# Antibody Fv mutations against CutA

The target is the divalent-cation tolerance protein CutA from a Gemmatimonadota bacterium.

Target sequence: MPIESRRSTAWWRRRQSPVPERSVRIVFVSGPDAETLQSMGRVLVEEGLAACVNVFPGITSVYRWEGETRVEPECMAMIKTTEGCVQAVRLRVADLHPYDVPEFVAVKVAEGSPAYLRWVRESVTDGSGDGEA

Starting Fv, with heavy chain (HC) and light chain (LC) each numbered sequentially: VH: DVQLQESGPSLVKPSQTLSLTCSVTGDSIENKMWSWIRKFPGNRLEYMGYVTFTDYKRYNPSLKSRISITRDTSKNQYYLDLNSVTTEDTATYYCANSKGRYWGQGTLVTVSA VL: DIVLTQSPATLSVTPGNSVSLSCRASQSVLKALHWYQQKSHESPRLLIKFTSYLASGIPSRFSGSGSGTDFTLSINSVETEDFGMYFCQQSDRSPYTFGGGTKLEIK

The predicted pose of the binder on its target:
């Protein structure tokens, strides 16, 4: 008799808090210019790793480096994805980003519109499948 | 040190399937992305497609339905299958990582009767 | 498909002089434009990624600039080891495409 331990079951979904792998995450990635982050965002969305990528064309980064306070103009990407895809997003960002070690910070979404959060979860896959041009 | 090596037949008859293997040493393919590129006579390069660590695949539409890129993480290899070849598929075939930093040496495949 | 047009097709230069190679895209590729060198009987070698970022191990005499549709690879003080083919490649939009190449040869 097959038991649903090898498959997702309705019992699991009904009895537990939201499945951790489907919890929505927002990932922040800085970059040198908006065009670079736009190209990155297209790839992430097309590959099913993100539901949406918002690109902020101007931020100011203030930080200490080598004993000095630095002030640099940059851009920021806000990536909407799921907990289960965060590691895939990180690896793909490392591949797509011009920096050797890009900023990559993920935060949990505590609350949101149920319809919007559902849309995020439904728009993201595990990244598998054949893409079509 | 990462190294890639293409292997497979150097001669394939028209209508057959061209099958190539890329063997990777010095790193695991499990968490990386891998590509196939070919160079035709006359120095024209064509990006054939790639496979990601989640088995997401993207193929050049010019090769649609004829191309398959697969991987076997237990052997640290990934593969190219190109079906129904013609003489127009004669080229040097390269495997490469998706960033383009590491390339195999290339293997010339001639499609001829 | 995005067509990348490289010019000139052949560029003859005396070692020690500087050169610029052009790559023009049929539509914007933003900054997702990369440059490769390929010498006879060798595999392509990445020189510049994302328009202007020097790849690891590439001499600083190589530089890149541009955005959108017009891109330039510059080689300051060409050395004899620099002769060969140069290709641009875009990764903004599938399918990724290469330019037709510029042959850099000794004058």
């Amino acid at each position: 008799m097959p038991i649903e331990s090898r498959r997702s079951t309705a019992w699991w979904r009904r009895r537990q808090s939201p499945v951790p792998e489907r919890s929505v995450r927002i990932v922040f990635v800085s970059g040198p210019d908006a065009e670079t982050l736009q190209s990155m965002g297209r790839v992430l969305v097309e590959e099913g790793l993100a539901a949406c990528v918002n690109v902020f064309p101007g931020i100011t980064s203030v930080y200490r480096w080598e004993g000095e306070t630095r002030v640099e103009p940059e851009c920021m990407a806000m990536i909407k994805t799921t907990e289960g895809c965060v590691q895939a997003v990180r690896l793909r960002v490392a591949d797509l980003h011009p920096y050797d070690v890009p900023e990559f910070v993920a935060v949990k979404v505590a609350e949101g519109s149920p319809a919007y959060l559902r849309w995020v979860r439904e728009s993201v896959t595990d990244g598998s499948g054949d893409g079509e041009a | 040190d990462v190294q890639l090596q293409e292997s497979g037949p150097s001669l394939v008859k028209p209508s057959q399937t061209l099958s190539l293997t890329c063997s990777v040493t010095g790193d695991s393919i499990e968490n990386k992305m891998w590509s196939w590129i070919r160079k035709f006579p006359g120095n024209r390069l064509e990006y054939m497609g790639y496979v990601t660590f989640t088995d997401y695949k993207r193929y050049n539409p010019s090769l649609k339905s004829r191309i398959s890129i697969t991987r076997d993480t237990s052997k640290n290899q990934y593969y190219l299958d190109l079906n129904s070849v013609t003489t127009e598929d004669t080229a040097t075939y390269y495997c490469a990582n998706s960033k383009g930093r590491y390339w195999g040496q290339g293997t010339l495949v001639t499609v001829s009767a | 498909d995005i067509v990348l047009t490289q010019s000139p097709a052949t560029l003859s230069v005396t070692p020690g002089n500087s050169v610029s190679l052009s790559c023009r895209a049929s539509q914007s590729v933003l900054k997702a434009l990369h440059w490769y060198q390929q010498k006879s009987h060798e595999s392509p070698r990445l020189l510049i990624k994302f328009t202007s970022y020097l790849a690891s191990g590439i001499p600083s005499r190589f530089s890149g600039s541009g955005s959108g549709t017009d891109f330039t690879l510059s080689i300051n003080s060409v050395e004899t080891e620099d002769f060969g083919m140069y290709f641009c490649q875009q990764s903004d939009r599938s399918p990724y495409t290469f330019g037709g190449g510029t042959k850099l040869e000794i004058k």

All structures, and all judgments of stronger, weaker or unchanged binding, are computed rather than measured.

Trial 1. The mutation is Y to S at LC position 53, in CDR-L2, where tyrosine rests against target loop residues P32, P98 and Y99. Predicted affinity falls, and the starting design remains the current lead. The model cannot place the variant reliably, but serine is probably too small to cover these three rings.

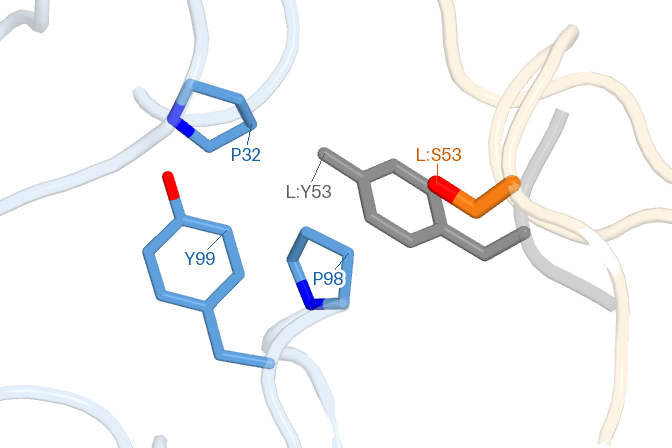
Y to S at LC position 53, with the old side chain gray, the new one orange, and target P32, P98 and Y99 blue. Here and below, any dashes link polar atoms that lie close in one sampled model; some don't hold up in repeat predictions, and the text doesn't count them.

Trial 2. The same tyrosine, against target P32, P98 and Y99, changes from Y to F at LC position 53. This variant outperforms in silico and becomes the current lead. Phenylalanine keeps all three partners, and HC M33 gains contact with target D95. The patch appears to favor a ring without needing its hydroxyl.

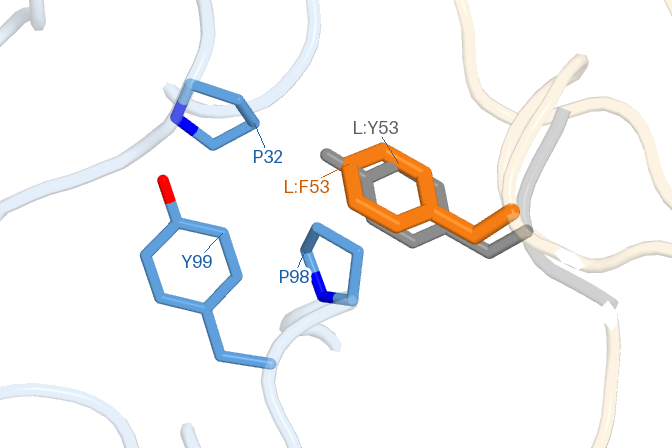
Y to F at LC position 53, with target P32, P98 and Y99.

Trial 3. D to L at LC position 92, in CDR-L3, replaces a hydrogen bond to S39 and a salt bridge to R42 on a target helix. Predicted affinity falls sharply, and the mutation is dropped. No dependable structure emerges; an aliphatic side chain presumably offers these polar partners little.

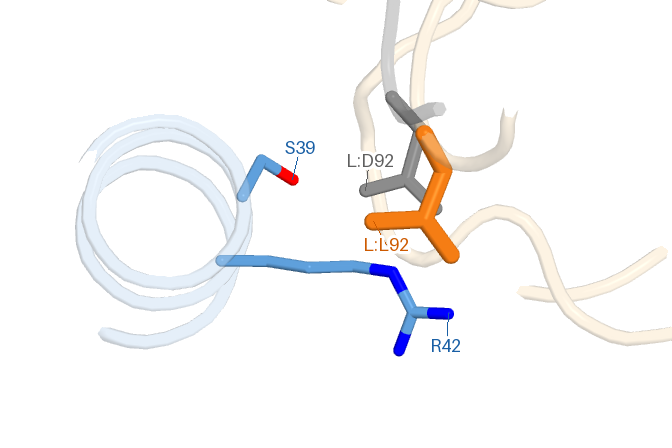
D to L at LC position 92, with target S39 and R42.

Trial 4. T to Y at HC position 54 accompanies A to K at LC position 32. The CDR-H2 threonine hydrogen-bonds to the backbone of target G127, while the CDR-L1 alanine grazes target S39. By the model, the pair is far less likely to bind, and neither is kept. The binding geometry is uncertain. Either larger residue could crowd the interface, but their effects cannot be separated.

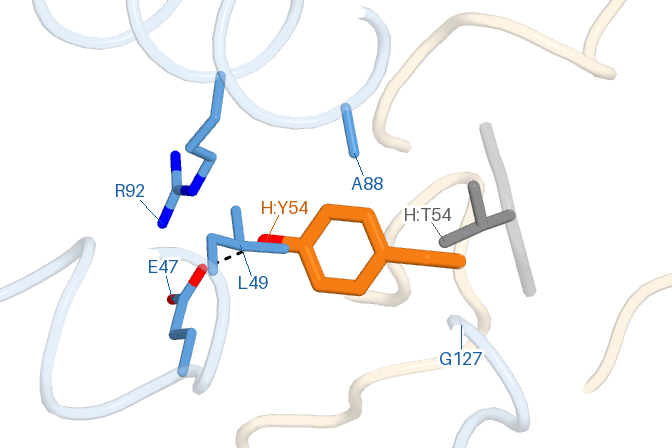
T to Y at HC position 54, with target E47, R92 and G127.

Trial 5. S to D at HC position 98, in CDR-H3, comes with D to Y at LC position 92. The serine hydrogen-bonds to target D95, and the original aspartate engages target S39 and R42. Predicted affinity holds about level, so the current lead stays. HC D98 only brushes target D95, while LC Y92 lies against target R42. HC Y56 gains a hydrogen bond to the target E46 backbone, LC K49 meets target P98, and HC M33 leaves target D95. A ring against arginine may substitute for the salt bridge, though neither mutation is tested alone.

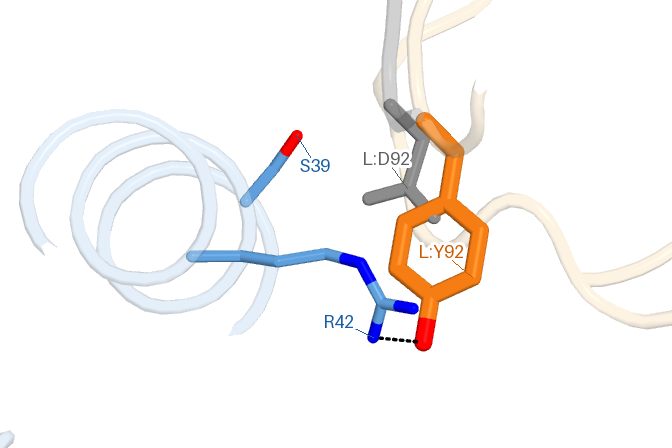
D to Y at LC position 92, with target S39 and R42.

Trial 6. L to V at LC position 30 shortens a CDR-L1 side chain touching target helix residues E35 and Q38. The variant underperforms badly in silico and is set aside. Its placement is unresolved, but the shorter, beta-branched valine may miss the helix or distort the binder's loop.

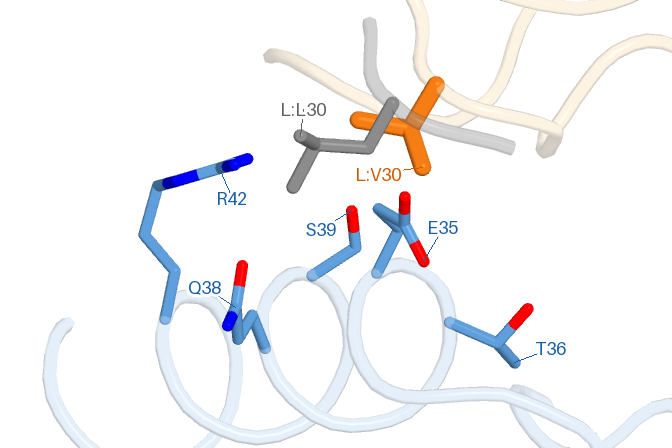
L to V at LC position 30, with target E35, Q38 and their neighbors.

Trial 7. Next door, K to F at LC position 31 replaces a lysine lying along target E35. Binding becomes much less likely, by the model, and lysine stays. There is no trustworthy complex to inspect, though a rigid, uncharged ring plausibly suits the acidic surroundings poorly.

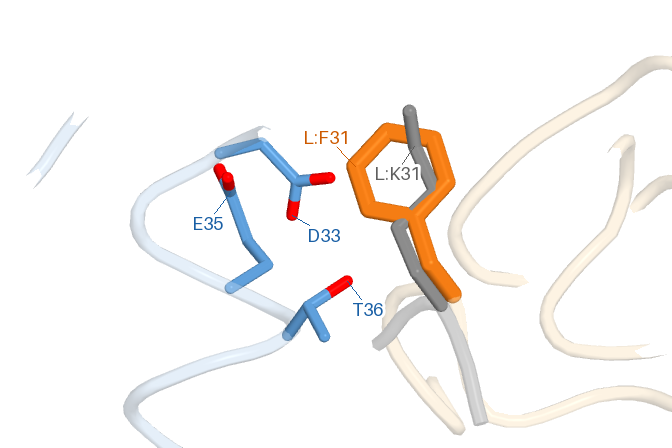
K to F at LC position 31, with target D33, E35 and T36.

Trial 8. F to L at LC position 50 removes a CDR-L2 ring covering target L96, H97 and P98. The variant roughly matches the current lead in silico and is not adopted. Leucine retains only P98, and LC K49 loses its salt bridge to target D100. The ring's wider coverage seems dispensable.

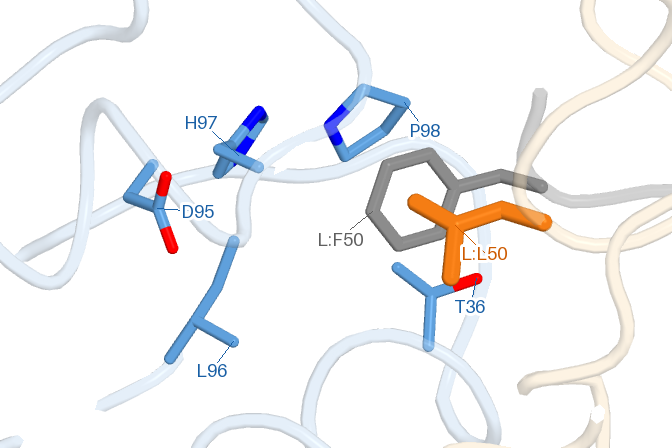
F to L at LC position 50, with target L96, H97 and P98.

Trial 9. A to Y at LC position 32 enlarges the alanine that lightly touches target S39. Predicted affinity falls steeply, so alanine is retained. The model settles on no reliable arrangement; there may be too little room for tyrosine beside the target helix.

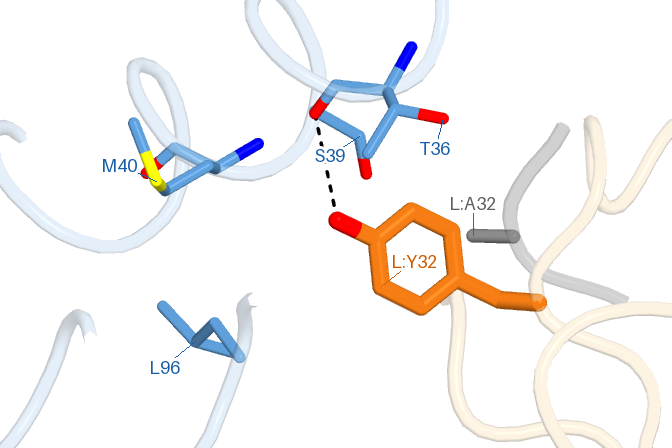
A to Y at LC position 32, with target T36, S39, M40 and L96.

Trial 10. F to N at LC position 50 exchanges the ring on target L96, H97 and P98 for a small amide. By the model, binding is about as likely as before, and the current lead stands. Asparagine touches only P98, LC K31 gains a salt bridge to target D33, and HC M33 loses target D95. The position appears tolerant of polarity as well as reduced size.

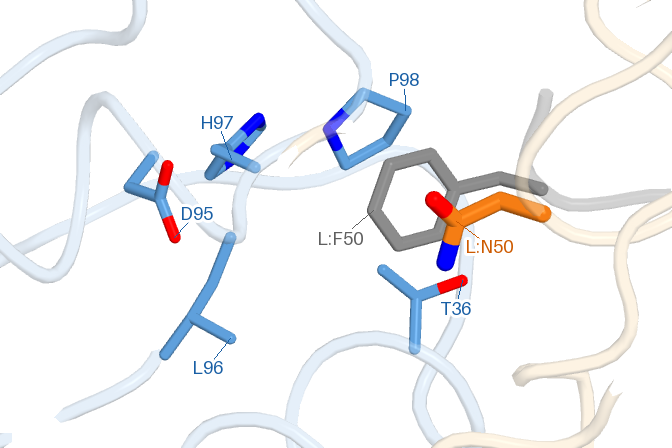
F to N at LC position 50, with target L96, H97 and P98.

Trial 11. Y to D at LC position 96 alters a CDR-L3 residue that just reaches target R92. Predicted affinity is essentially unchanged, and tyrosine stays. Aspartate finds no lasting partner, while HC M33 picks up target L91. The marginal tyrosine contact probably contributes little.

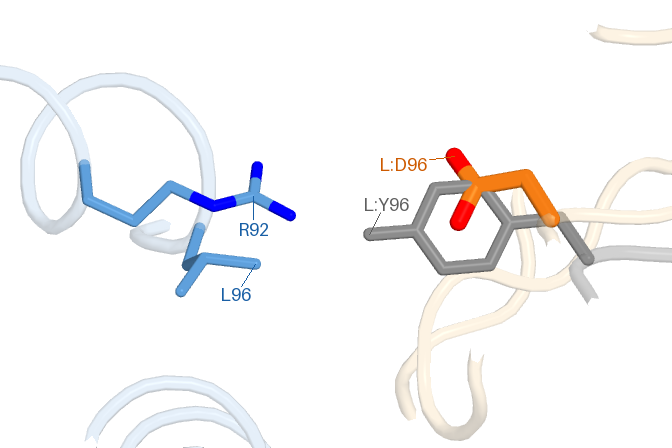
Y to D at LC position 96, with target R92 and L96.

Trial 12. K to R at LC position 31 changes the basic residue against target E35. The variant performs on a par with the current lead in silico and is not carried forward. Arginine keeps E35 and forms a salt bridge to target D33, while LC F50 reaches target T36. The cost of pulling both charges from water may offset the new bridge.

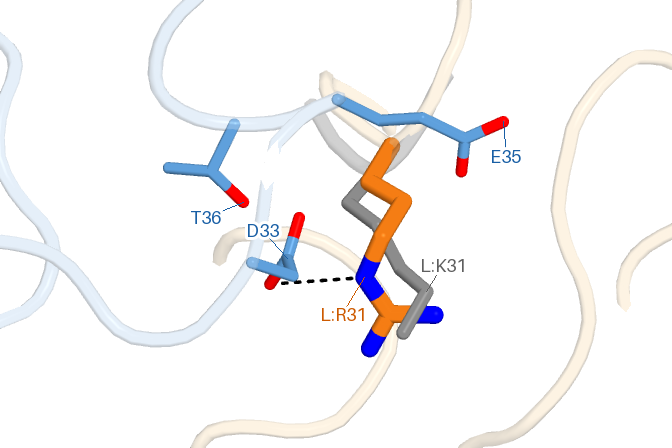
K to R at LC position 31, with target D33, E35 and T36.

Trial 13. D to A at LC position 92 removes the carboxylate bonded to target S39 and R42. The design is far less likely to bind, by the model, and is discarded. Its contacts cannot be assigned with confidence. Like leucine, alanine presumably gives up the polar bonds with nothing in their place.

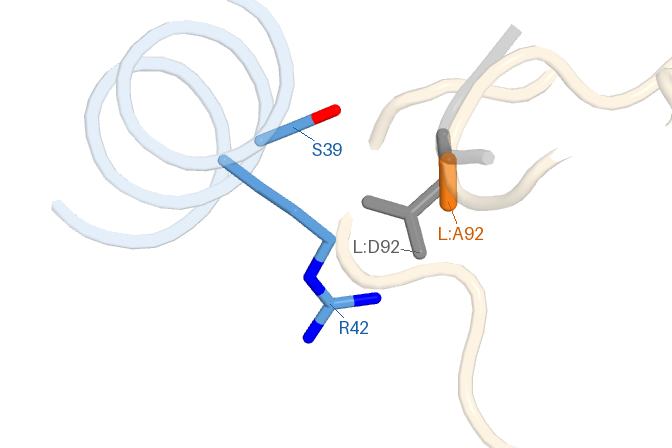
D to A at LC position 92, with target S39 and R42.

Trial 14. M to S at HC position 33 shrinks a CDR-H1 residue resting on target helix residues R92 and D95. Predicted affinity rises, making this the current lead. Serine hydrogen-bonds to both, while HC S98 loses its own bond to D95. A small hydroxyl side chain likely suits this charged pair better than a nonpolar one.

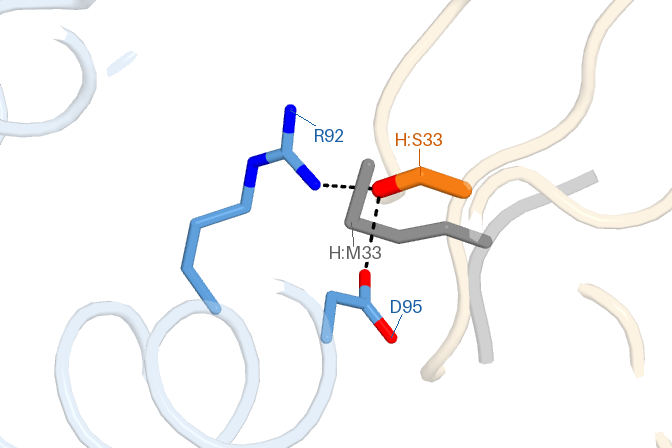
M to S at HC position 33, with target R92 and D95.

Trial 15. Y to F at HC position 56 is paired with R to T at HC position 101. The CDR-H2 tyrosine contacts target E47, S128, G129 and G131; the CDR-H3 arginine has no stable target partner. The pair outperforms in silico, and both mutations join the current lead. Phenylalanine keeps those contacts and adds target E46 and D130, threonine makes no persistent contact, and HC R58 loses target G131. Closer packing may explain the gain, but an indirect effect of threonine cannot be excluded.

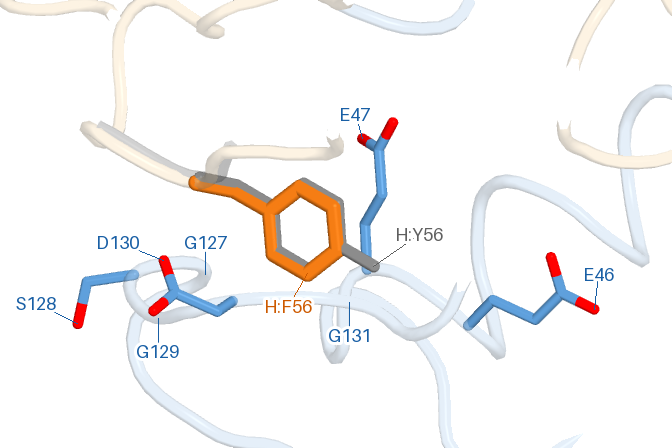
Y to F at HC position 56, with target E46, E47 and G127 through G131.

Trial 16. K to R at LC position 31 is tried on the updated lead, where lysine still touches target E35. Predicted affinity stays about the same, and lysine remains. Arginine again keeps E35 and bridges to target D33, suggesting that either basic residue serves.

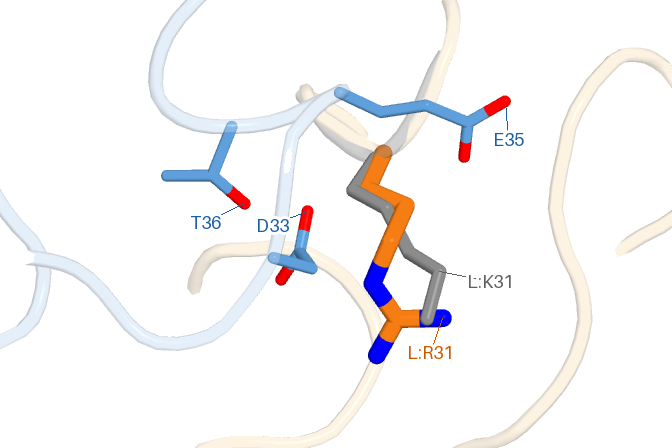
K to R at LC position 31, with target D33, E35 and T36.

The best design comes from trial 15 and carries LC F53 with HC S33, F56 and T101. Its predicted affinity is far above that of the starting Fv, and its interface is modelled with confidence.

Final sequence: VH: DVQLQESGPSLVKPSQTLSLTCSVTGDSIENKSWSWIRKFPGNRLEYMGYVTFTDFKRYNPSLKSRISITRDTSKNQYYLDLNSVTTEDTATYYCANSKGTYWGQGTLVTVSA VL: DIVLTQSPATLSVTPGNSVSLSCRASQSVLKALHWYQQKSHESPRLLIKFTSFLASGIPSRFSGSGSGTDFTLSINSVETEDFGMYFCQQSDRSPYTFGGGTKLEIK

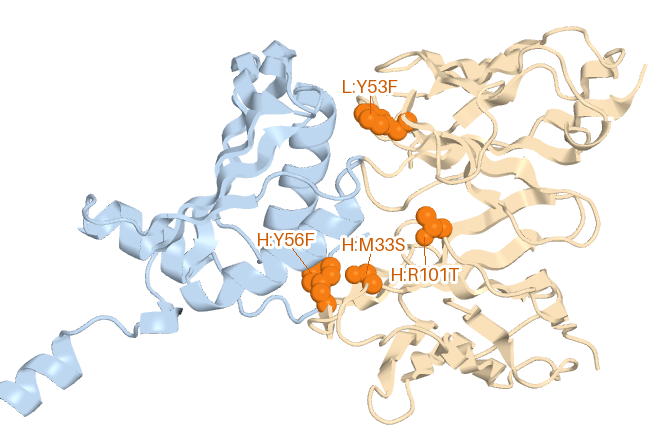
The final complex, with the target pale blue, the binder pale orange and side chains that differ from the start as orange spheres.

Against CutA, the predictions favor an aromatic ring at LC 53, preferably phenylalanine, over target P32, P98 and Y99, and a small hydrogen-bonding residue at HC 33 beside target D95. They also favor HC F56 against target E46, E47 and the C-terminal tail, though it is tested only together with HC T101. Nearby, HC Y50 and R58 bond to those glutamates and HC T54 and K57 to the tail's backbone, but their individual contributions are untested.

Along the target helix from E35 to R42, the model prefers leucine's reach at LC 30, a basic residue at LC 31, a small one at LC 32 and aspartate at LC 92, where tyrosine is tolerated alongside HC D98. LC 50 and 96 accept the substitutions tried. The choices to avoid, by these predictions, are valine at LC 30, phenylalanine at LC 31, bulk at LC 32, serine at LC 53 and aliphatic residues at LC 92.